# Refining a Nanobody Against an ATP Synthase Subunit Domain

The target is the N-terminal domain of the ATP synthase F1 complex delta/epsilon subunit from a Patescibacteria group bacterium. In ATP synthases generally, this subunit belongs to the central stalk of the rotary enzyme.

Target sequence: MLTCTITSAKETQEYKNIQSVTVPGISGAIQILSGHAEMFNLLNSGKVILEYTNKNKEEKEINNAQCYIANDKVTIIV

The site combines strands and loops. Target residues F40, L42, Y68 and I77 offer nonpolar or aromatic surface, Q66 and T75 add polar groups among them, and N64, A65 and V78 lie toward the edge.

The binder is a nanobody, a single antibody domain that makes most of its contacts through three loops, CDR1, CDR2 and CDR3. Residues in both chains are numbered sequentially along the sequences shown.

Starting binder: QVQLQESGGGLVQAGGSLRLSCAASAAISSFPVMGWYRQAPGKERAAAAAAFGKDGTEAADSVKGRFTISRDNAKNTVYLQMNSLKPEDTAVYYCAALDSSYGIKYYWGQGTQVTVSS

This is the structural model for those sequences.
């Protein structure tokens, strides 16, 4: 189970109970599941897809951002 | 607290080059990620380039092949070499560093203006 945080200069939004996060990586979409190793990627502008453990999905639009993954946390810095 | 200070911005003609510097108050080898963001007039801030791990670098598609990030650990400085500059590269450029030692912390510089004239 993942936590996803989208943070900017103004605000931070935290999303809990996440089953997967899909991000628009520079080389293509990347799906992140729990147990993922520490990783960094630059992201293109596009959509972050949050799939909750209840199978609901949300989409969040982002600009070019950094994505850092560690310890079942996905941190997106816009 | 880590402080980041950018320098090297300025006015340059299209096709020209600039090198930005970001001096850190702590050893940059201790940050898993350092990079550059930019904010063009009327636009949201966007990541431009990042250095991560020992030798990893990435650049956004809009600047790939033109911008190169590098590090000098002895000087605690990260550089952004900007070549073949275009008017759309006009922005405030911010240095950023990720510290993951005791949770996730992100440090930002105050920004340096780059203006590319046609």
């Amino acid at each position: 189970m993942l936590t996803c945080t989208i943070t900017s200069a103004k605000e931070t939004q935290e999303y809990k109970n996440i089953q997967s996060v899909t991000v628009p990586g520079i080389s293509g979409a990347i799906q992140i599941l729990s147990g993922h190793a520490e990783m960094f990627n630059l992201l293109n502008s596009g959509k972050v897809i949050l799939e909750y453990t209840n199978k609901n999905k949300e989409e969040k639009e982002i600009n070019n951002a950094q994505c850092y993954i560690a310890n079942d946390k996905v941190t997106i810095i816009v | 607290q880590v402080q980041l200070q950018e320098s090297g911005g300025g006015l340059v003609q299209a096709g020209g080059s600039l090198r930005l510097s970001c001096a850190a108050s702590a050893a940059i080898s201790s940050f898993p990620v350092m990079g550059w963001y930019r904010q063009a007039p009327g636009k949201e801030r966007a990541a431009a380039a990042a250095a991560f791990g020992k030798d990893g670098t990435e650049a956004a598609d809009s600047v790939k092949g033109r911008f190169t990030i590098s590090r000098d650990n002895a000087k605690n400085t990260v550089y952004l070499q900007m070549n073949s500059l275009k008017p759309e590269d006009t922005a405030v450029y911010y240095c950023a560093a990720l510290d993951s030692s005791y949770g996730i912390k992100y440090y930002w510089g105050q920004g340096t203006q780059v203006t590319v004239s046609s």

In the starting model, the binder's V33, A50 and F52 lay against the target's F40, while E58 hydrogen-bonded to the backbone of L42. From CDR3, L98 and I104 covered Y68, and Y106 hydrogen-bonded to Q66 and rested on I77. Framework residues Y37, A46, A47 and W108 filled in the rest.

Structures and outcomes alike are a prediction model's opinion of the interface, not laboratory measurements. Each round tested one or more swaps on the template, meaning the best design so far.

## Round 1: A50->R

A50 sits in CDR2. Swapping it for arginine was predicted to be strongly damaging, so the template stayed unchanged. The old alanine was a small nonpolar contact for the target's F40. The model gave no trustworthy placement for R50, so its new contacts cannot be read. A likely reason is that a long, charged side chain fits poorly where a small one had met an aromatic ring.

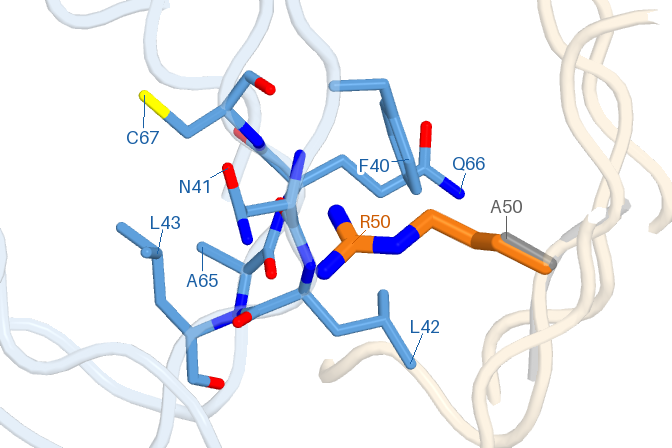
A50->R near the target's F40, L42 and Q66, with the old side chain gray, the new one orange, the target's residues blue, and the variant laid onto the earlier design's pose. Dashes in these pictures mark polar contacts in a single prediction; the text goes by what most predictions agree on, which may be fewer bonds.

## Round 2: G35->R and A50->I

This round paired G35->R in CDR1 with A50->I in CDR2. The pair ranked lower, and the template was kept. G35 had made only marginal contact with the target's Q66, while A50 rested on F40. Neither replacement could be placed reliably. Both swaps add considerable bulk, which may have been hard to fit, but the round does not show which one mattered more.

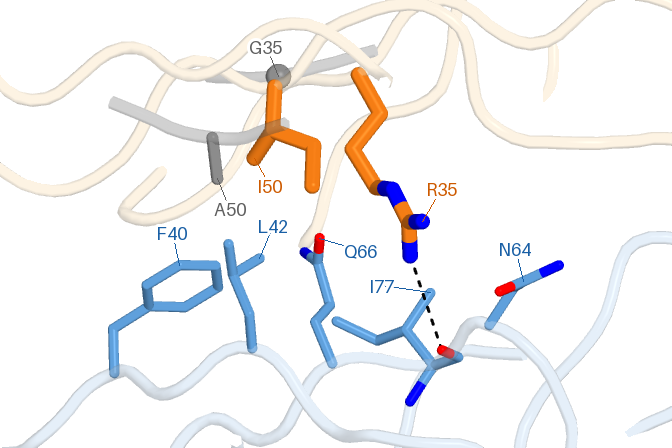
G35->R and A50->I, shown with the target's F40, L42, N64, Q66 and I77.

## Round 3: S100->N and I104->M

Two CDR3 positions changed together, S100->N and I104->M. Predicted affinity was lower, and neither swap was carried forward. In the template, S100 grazed the target's Y68, while I104 lay against Y68 and T75. The variant's pose was too uncertain to show what N100 and M104 did. Methionine is nonpolar like isoleucine, so a simple loss of greasy character does not account for the result.

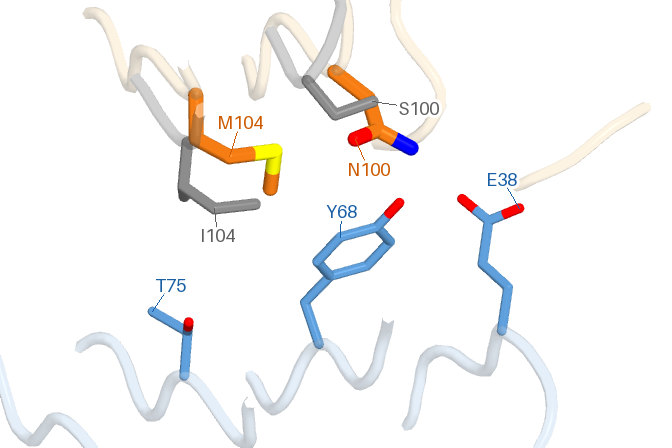
S100->N and I104->M near the target's E38, Y68 and T75, with the variant laid onto the earlier design's pose.

## Round 4: S100->T and I104->D

The same two positions took S100->T and I104->D. The pair was predicted to be tolerated, ranking about level with the template, which remained in place. I104 lost its nonpolar packing on the target's Y68 and T75, but D104 formed a salt bridge with K73, a pairing of opposite charges. T100 had no lasting contact. Elsewhere, E58 gave up its hydrogen bond to the backbone of L42 and leaned on F40, while W108 reached A9. The new charge pair may have offset the lost packing.

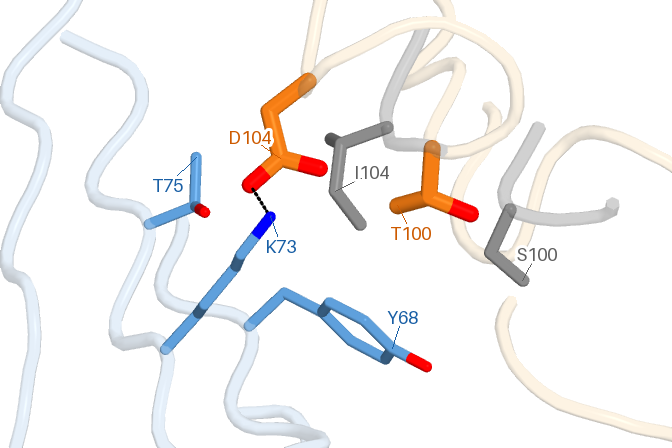
S100->T and I104->D, shown with the target's Y68, K73 and T75.

## Round 5: V33->I and Y106->W

V33->I in CDR1 was combined with Y106->W in CDR3. This pair was expected to hurt binding, and the template did not change. V33 had rested on the target's F40, while Y106 had both hydrogen-bonded to Q66 and covered I77. The model could not place either new side chain with confidence. Each is larger than the one it replaced, so crowding is possible, though the contacts cannot confirm it.

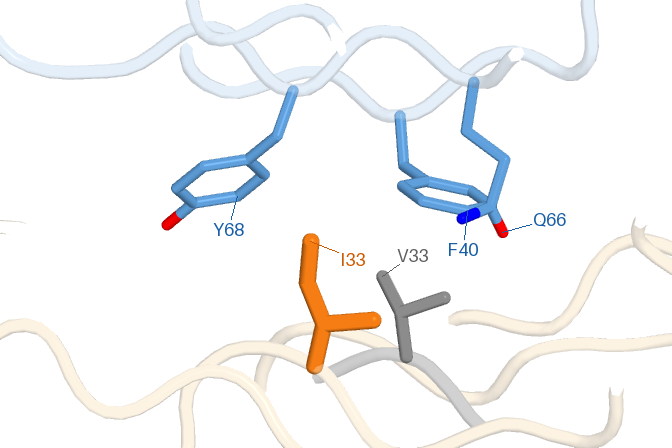
V33->I near the target's F40, Q66 and Y68.

## Round 6: G56->R and Y106->F

G56->R in CDR2 was joined by Y106->F in CDR3. Predicted affinity was higher, and both swaps entered the template. G56 had no steady contact, whereas R56 hydrogen-bonded to the backbone of the target's F40. F106 lost tyrosine's hydrogen bond to Q66 but lay against both Q66 and I77. Around them, P32 reached F40, F52 reached N41 and A46 reached N63, while A50 left F40 and W108 left I77. The added hydrogen bond from R56 is a plausible contributor, but the two swaps were not separated.

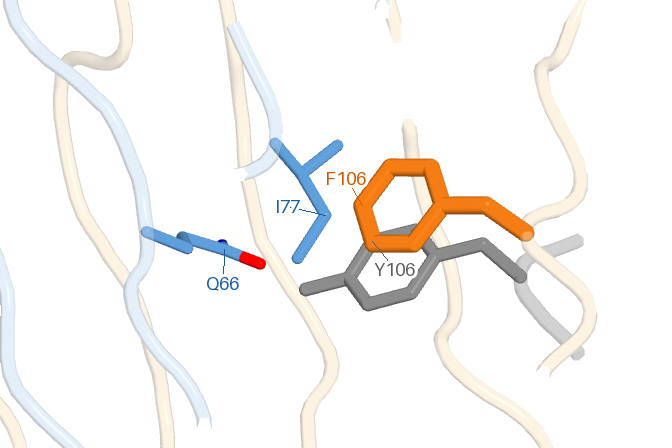
Y106->F beside the target's Q66 and I77.

## Round 7: G35->S

Position 35 in CDR1 changed alone, from glycine to serine. The design ranked far higher, and S35 joined the template. G35 had barely met the target's Q66; S35 hydrogen-bonded to it, and the binder's Y37 gained a hydrogen bond to the same residue. Since this was the round's sole swap, the predicted gain can be assigned to it. A small polar side chain probably suits the polar Q66.

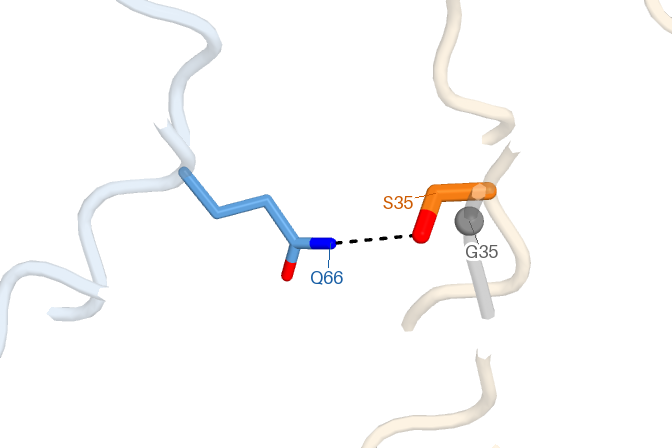
G35->S beside the target's Q66.

## Round 8: F52->R

F52, in CDR2, was replaced by arginine. This was predicted to be severely damaging, and F52 stayed in the template. The phenylalanine had covered the target's F40, N41 and L42. R52 kept contact with F40 and hydrogen-bonded to its backbone, but no longer covered N41 or L42. P32 also left F40, Y37 left V78, and E44 lost its backbone hydrogen bond to N63. The new polar contact apparently did not repay the loss of a broad aromatic surface.

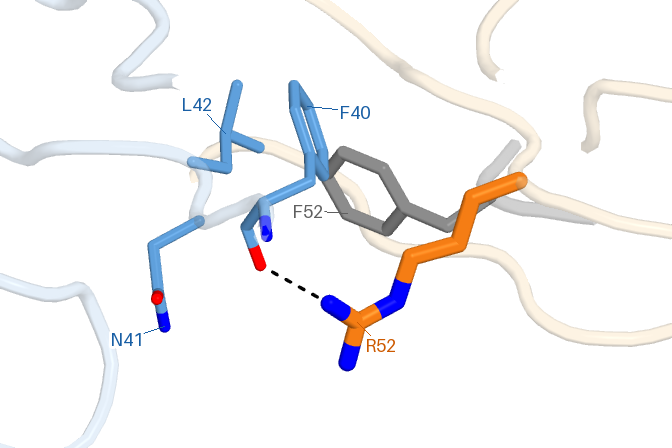
F52->R against the target's F40, N41 and L42.

## Round 9: E58->L and I104->G

E58->L in CDR2 came with I104->G in CDR3. Predicted affinity was far lower, so neither was adopted. E58 had hydrogen-bonded to the backbone of the target's L42 and packed on that residue. L58 covered F40, N41 and L42 but could not replace the hydrogen bond. G104, with no side chain beyond a hydrogen, lost I104's contact with Y68 and T75. The backbone hydrogen bonds from E44 and R45 to N63 also vanished. Lost nonpolar cover at position 104 may be part of the cause, though the pair leaves its share unknown.

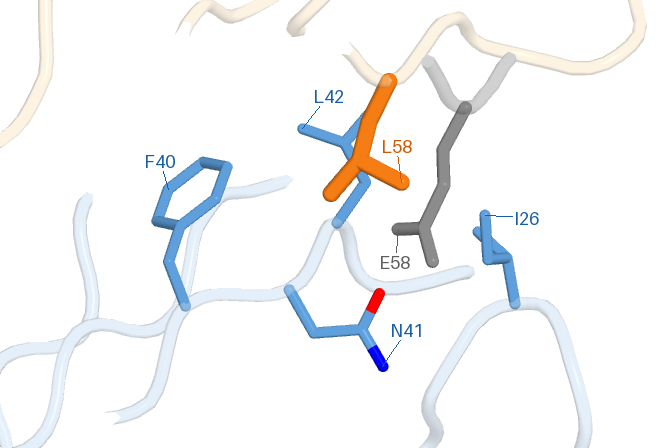
E58->L near the target's I26, F40, N41 and L42.

## Round 10: L98->H

In CDR3, L98 became histidine. The variant ranked lower, and leucine was retained. L98 had touched the target's F40, Q66, Y68 and I77 only lightly, whereas H98 settled more firmly on Y68. A closer contact with one residue therefore did not bring a predicted gain. Histidine's greater polarity may be a poor match for this largely nonpolar neighborhood.

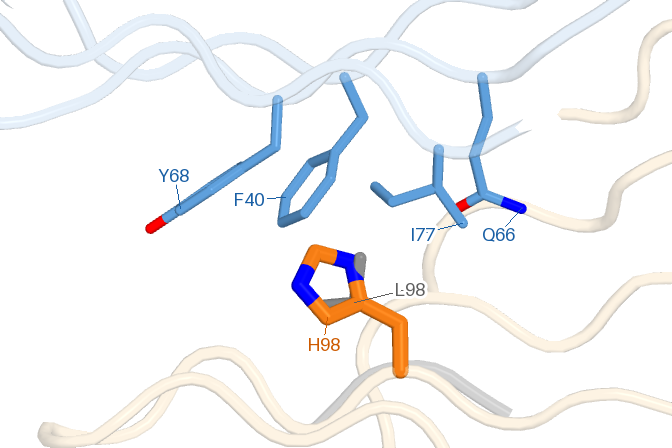
L98->H among the target's F40, Q66, Y68 and I77.

## Round 11: F52->L, A59->L and S100->G

Three swaps came together: F52->L and A59->L in CDR2, and S100->G in CDR3. The combination was expected to hurt badly, and the template held. F52 had covered the target's F40, N41 and L42, but L52 reached only F40. L59 touched I26 and L42 as lightly as A59 had. G100 lost S100's contact with Y68. L98 moved onto Y68 and W108 onto I77, while E44 and R45 lost their backbone hydrogen bonds to N63, and D61 lost its hydrogen bond to N44. The smaller surface at position 52 is one likely factor among several.

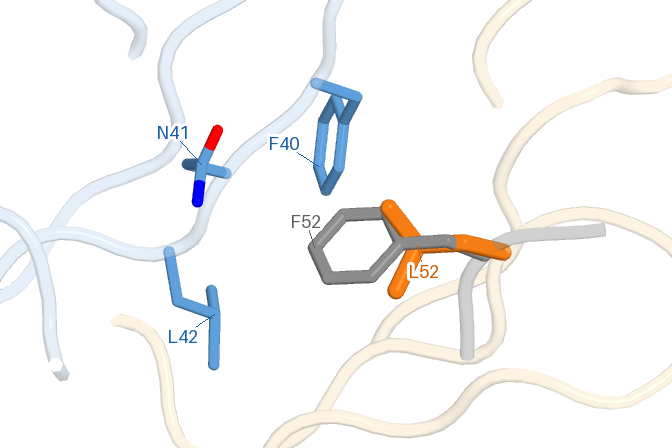
F52->L against the target's F40, N41 and L42.

## Round 12: A59->S

A59 in CDR2 was swapped for serine on its own. The model saw essentially no change in predicted affinity, and the template kept alanine. Both side chains made only slight contact with the target's I26 and L42. Serine is small, like alanine, and the polar group it adds found no clear partner, which fits the neutral result.

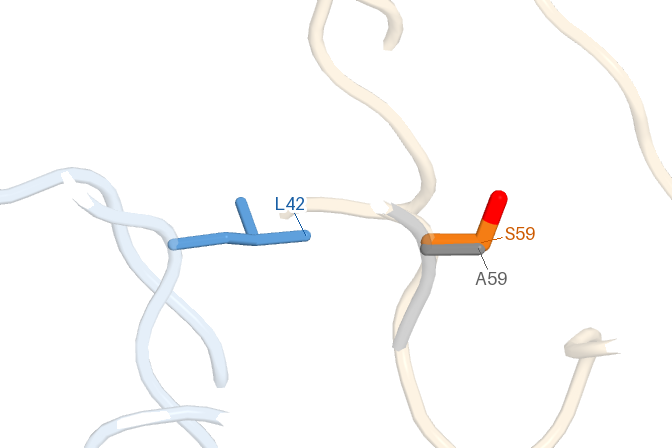
A59->S near the target's L42.

## Round 13: S100->M

S100 in CDR3 was replaced by methionine. Predicted affinity was lower, and S100 stayed. The serine had rested on the target's Y68; M100 covered both Y68 and F40, and the neighboring L98 also moved onto F40. On contacts alone this looks like an improvement, so they do not explain the lower rank.

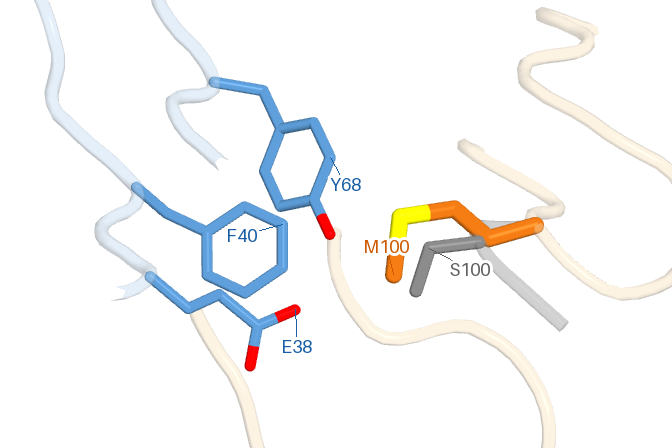
S100->M near the target's E38, F40 and Y68.

## Round 14: S100->K, I104->L and F106->I

Three CDR3 positions changed at once: S100->K, I104->L and F106->I. Together they were predicted to be advantageous, and all three entered the template. S100 had lain on the target's Y68, while K100 formed a salt bridge with E38 and covered F40. L104 kept the contacts of I104 with Y68 and T75. I106 stayed on I77 but gave up F106's contact with Q66, and L98 now packed on F40. The attraction between K100 and the oppositely charged E38 may have helped, although the trio cannot assign credit.

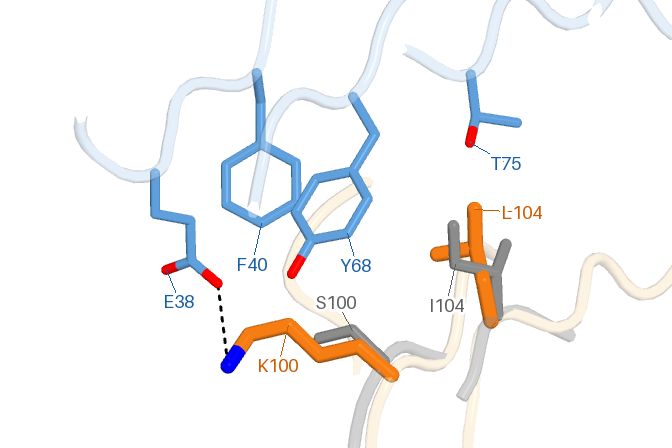
S100->K and I104->L, shown with the target's E38, F40, Y68 and T75.

## Round 15: E58->R and K100->S

E58->R in CDR2 was tested with K100->S in CDR3. The pair ranked far lower, leaving the template as it was. E58 had hydrogen-bonded to the backbone of the target's L42; R58 packed on I26 and L42 without that bond. S100 returned to Y68, giving up K100's salt bridge with E38 and its contact with F40. Losing two polar interactions at once is a reasonable explanation, but their separate costs remain unknown.

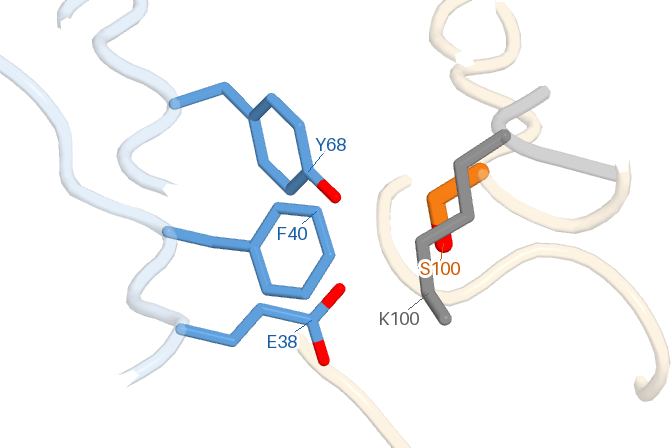
K100->S near the target's E38, F40 and Y68.

## Round 16: P32->I, F52->Y and E58->L

P32->I in CDR1 joined F52->Y and E58->L in CDR2. The set was predicted to be tolerated, with a rank close to the template's, and was not carried forward. I32 left the target's F40 for a light touch on Y68. Y52 kept F40 but not N41 or L42. L58 covered all three of those residues while losing E58's hydrogen bond to the backbone of L42. A50 moved onto F40 and L42, and L98 shifted from F40 to Y68. R45 lost its hydrogen bond to the backbone of V78, and D61 lost its bond to N44. New nonpolar contacts may have balanced the lost polar ones.

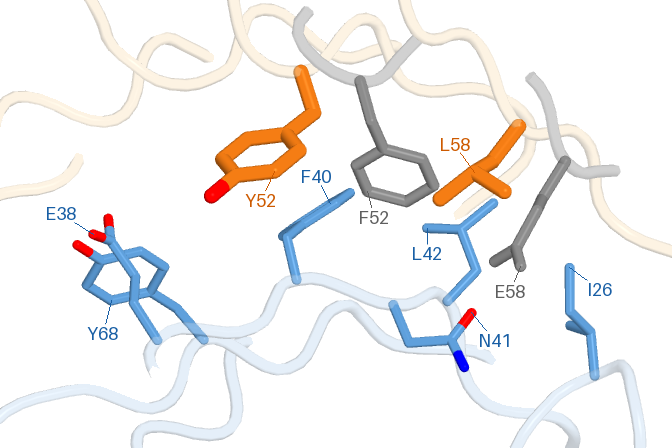
F52->Y and E58->L near the target's I26, E38, F40, N41, L42 and Y68.

## Round 17: R56->Q, L98->F and L104->F

R56->Q in CDR2 was combined with L98->F and L104->F in CDR3. Predicted affinity fell steeply, and the template was kept. R56 had hydrogen-bonded to the backbone of the target's F40, but Q56 found no lasting partner. F98 moved from F40 to Y68 and I77, and F104 exchanged T75 for K73 while staying on Y68. A50 gained F40 and W108 gained I77, whereas P32 left F40 and the backbones of E44 and R45 let go of N63. The larger rings may have disturbed the fit, but the lost R56 bond is an equally open explanation.

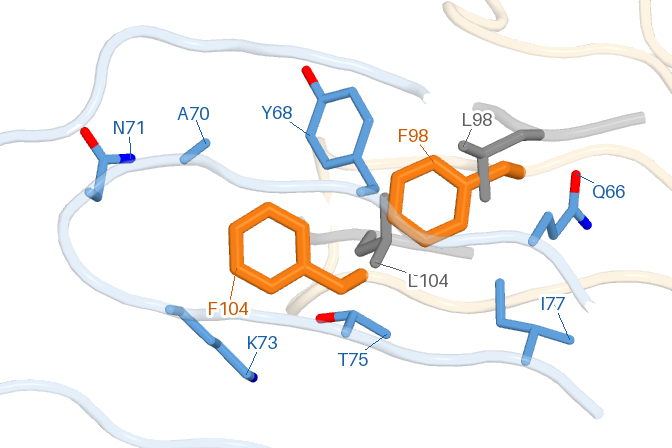
L98->F and L104->F among the target's Q66, Y68, K73, T75 and I77.

## Round 18: F52->H

F52 in CDR2 was swapped alone for histidine. The variant ranked lower, so phenylalanine remained. H52 still covered the target's F40 and N41 but lost L42. K100 also came off F40, while R45 gained contact with A9. Histidine is aromatic too, but smaller and more polar, which probably makes it a weaker partner for this nonpolar patch.

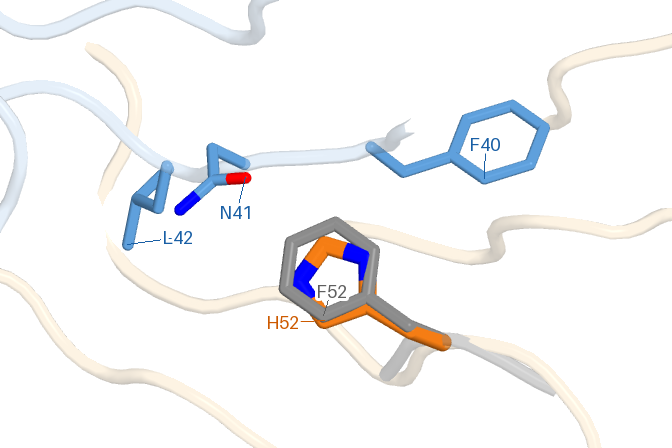
F52->H against the target's F40, N41 and L42.

## Round 19: E58->F and L98->I

E58->F in CDR2 was paired with L98->I in CDR3. The pair was expected to hurt, and the template stood. F58 spread over the target's I26, F40, N41 and L42 but lost E58's hydrogen bond to the backbone of L42. I98 moved from F40 to I77. A50 gained F40 and L42, and W108 gained I77, while P32 left F40, E44 lost its backbone bond to N63, and R45 lost its bond to the backbone of V78. Added nonpolar cover may not have compensated for the lost polar anchors.

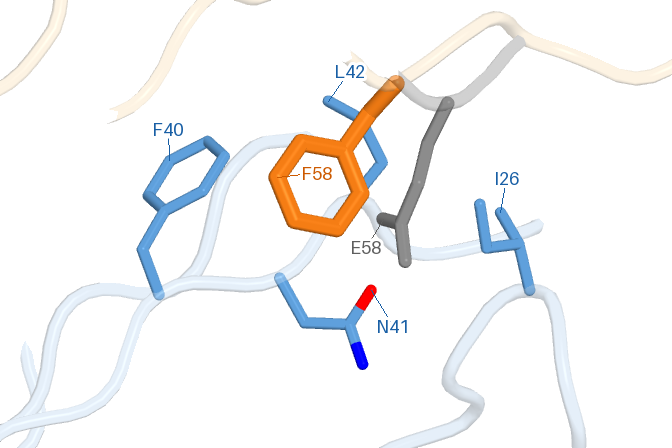
E58->F near the target's I26, F40, N41 and L42.

## The final design

The best design was the template from round 14. Relative to the start, it carries G35->S, G56->R, S100->K, I104->L and Y106->I, the last reached by way of phenylalanine. Its predicted affinity ranked far higher than the starting design's, and the model was confident in its interface.

Final binder: QVQLQESGGGLVQAGGSLRLSCAASAAISSFPVMSWYRQAPGKERAAAAAAFGKDRTEAADSVKGRFTISRDNAKNTVYLQMNSLKPEDTAVYYCAALDKSYGLKIYWGQGTQVTVSS

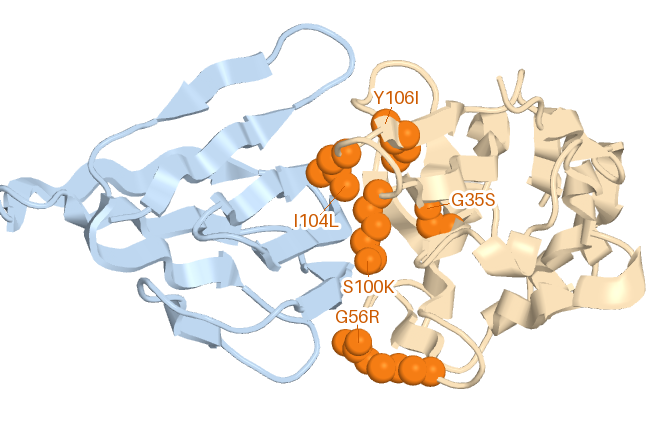
The whole final complex, with the target pale blue, the binder pale orange, and the side chains that differ from the start as orange spheres.

## What this target wants from a binder

The predictions favor a broad nonpolar patch over the target's F40 and L42, bordered by well-placed polar contacts. F52 is central to that patch. Arginine or histidine there ranked lower when tested alone, and leucine did so in a combination. Tyrosine was tolerated, but only alongside other swaps, so a large, mainly nonpolar ring looks safest.

Position 35 gives the clearest lesson: a small polar serine beside the target's Q66 is favored, while arginine appeared in a pair that ranked lower. At position 50, small alanine is the better choice, since arginine alone was strongly damaging and isoleucine fell within a losing pair.

E58 is worth keeping for its hydrogen bond to the backbone of L42, with some doubt. Its replacements mostly came in losing combinations, yet leucine was part of one that held level. R56 and K100 offer useful polar contacts, to the backbone of F40 and to the acidic E38, but both arrived in winning groups and neither was tested alone. Methionine at position 100 ranked lower by itself despite its wider contacts.

Along the rest of CDR3, leucine is the best-supported choice at position 98. Position 104 suits a medium-sized nonpolar side chain facing Y68 and T75, though aspartate was tolerated in a pair through its salt bridge with K73. Position 106 favors a nonpolar side chain against I77, with phenylalanine and then isoleucine both arriving in improved combinations. Position 59 appears indifferent to serine.

The main things to avoid are bulk at position 50, charge in place of F52, and trading polar anchors for greasy surface on the assumption that more contact means tighter binding. These are preferences of a model, and only experiments can show whether the design binds.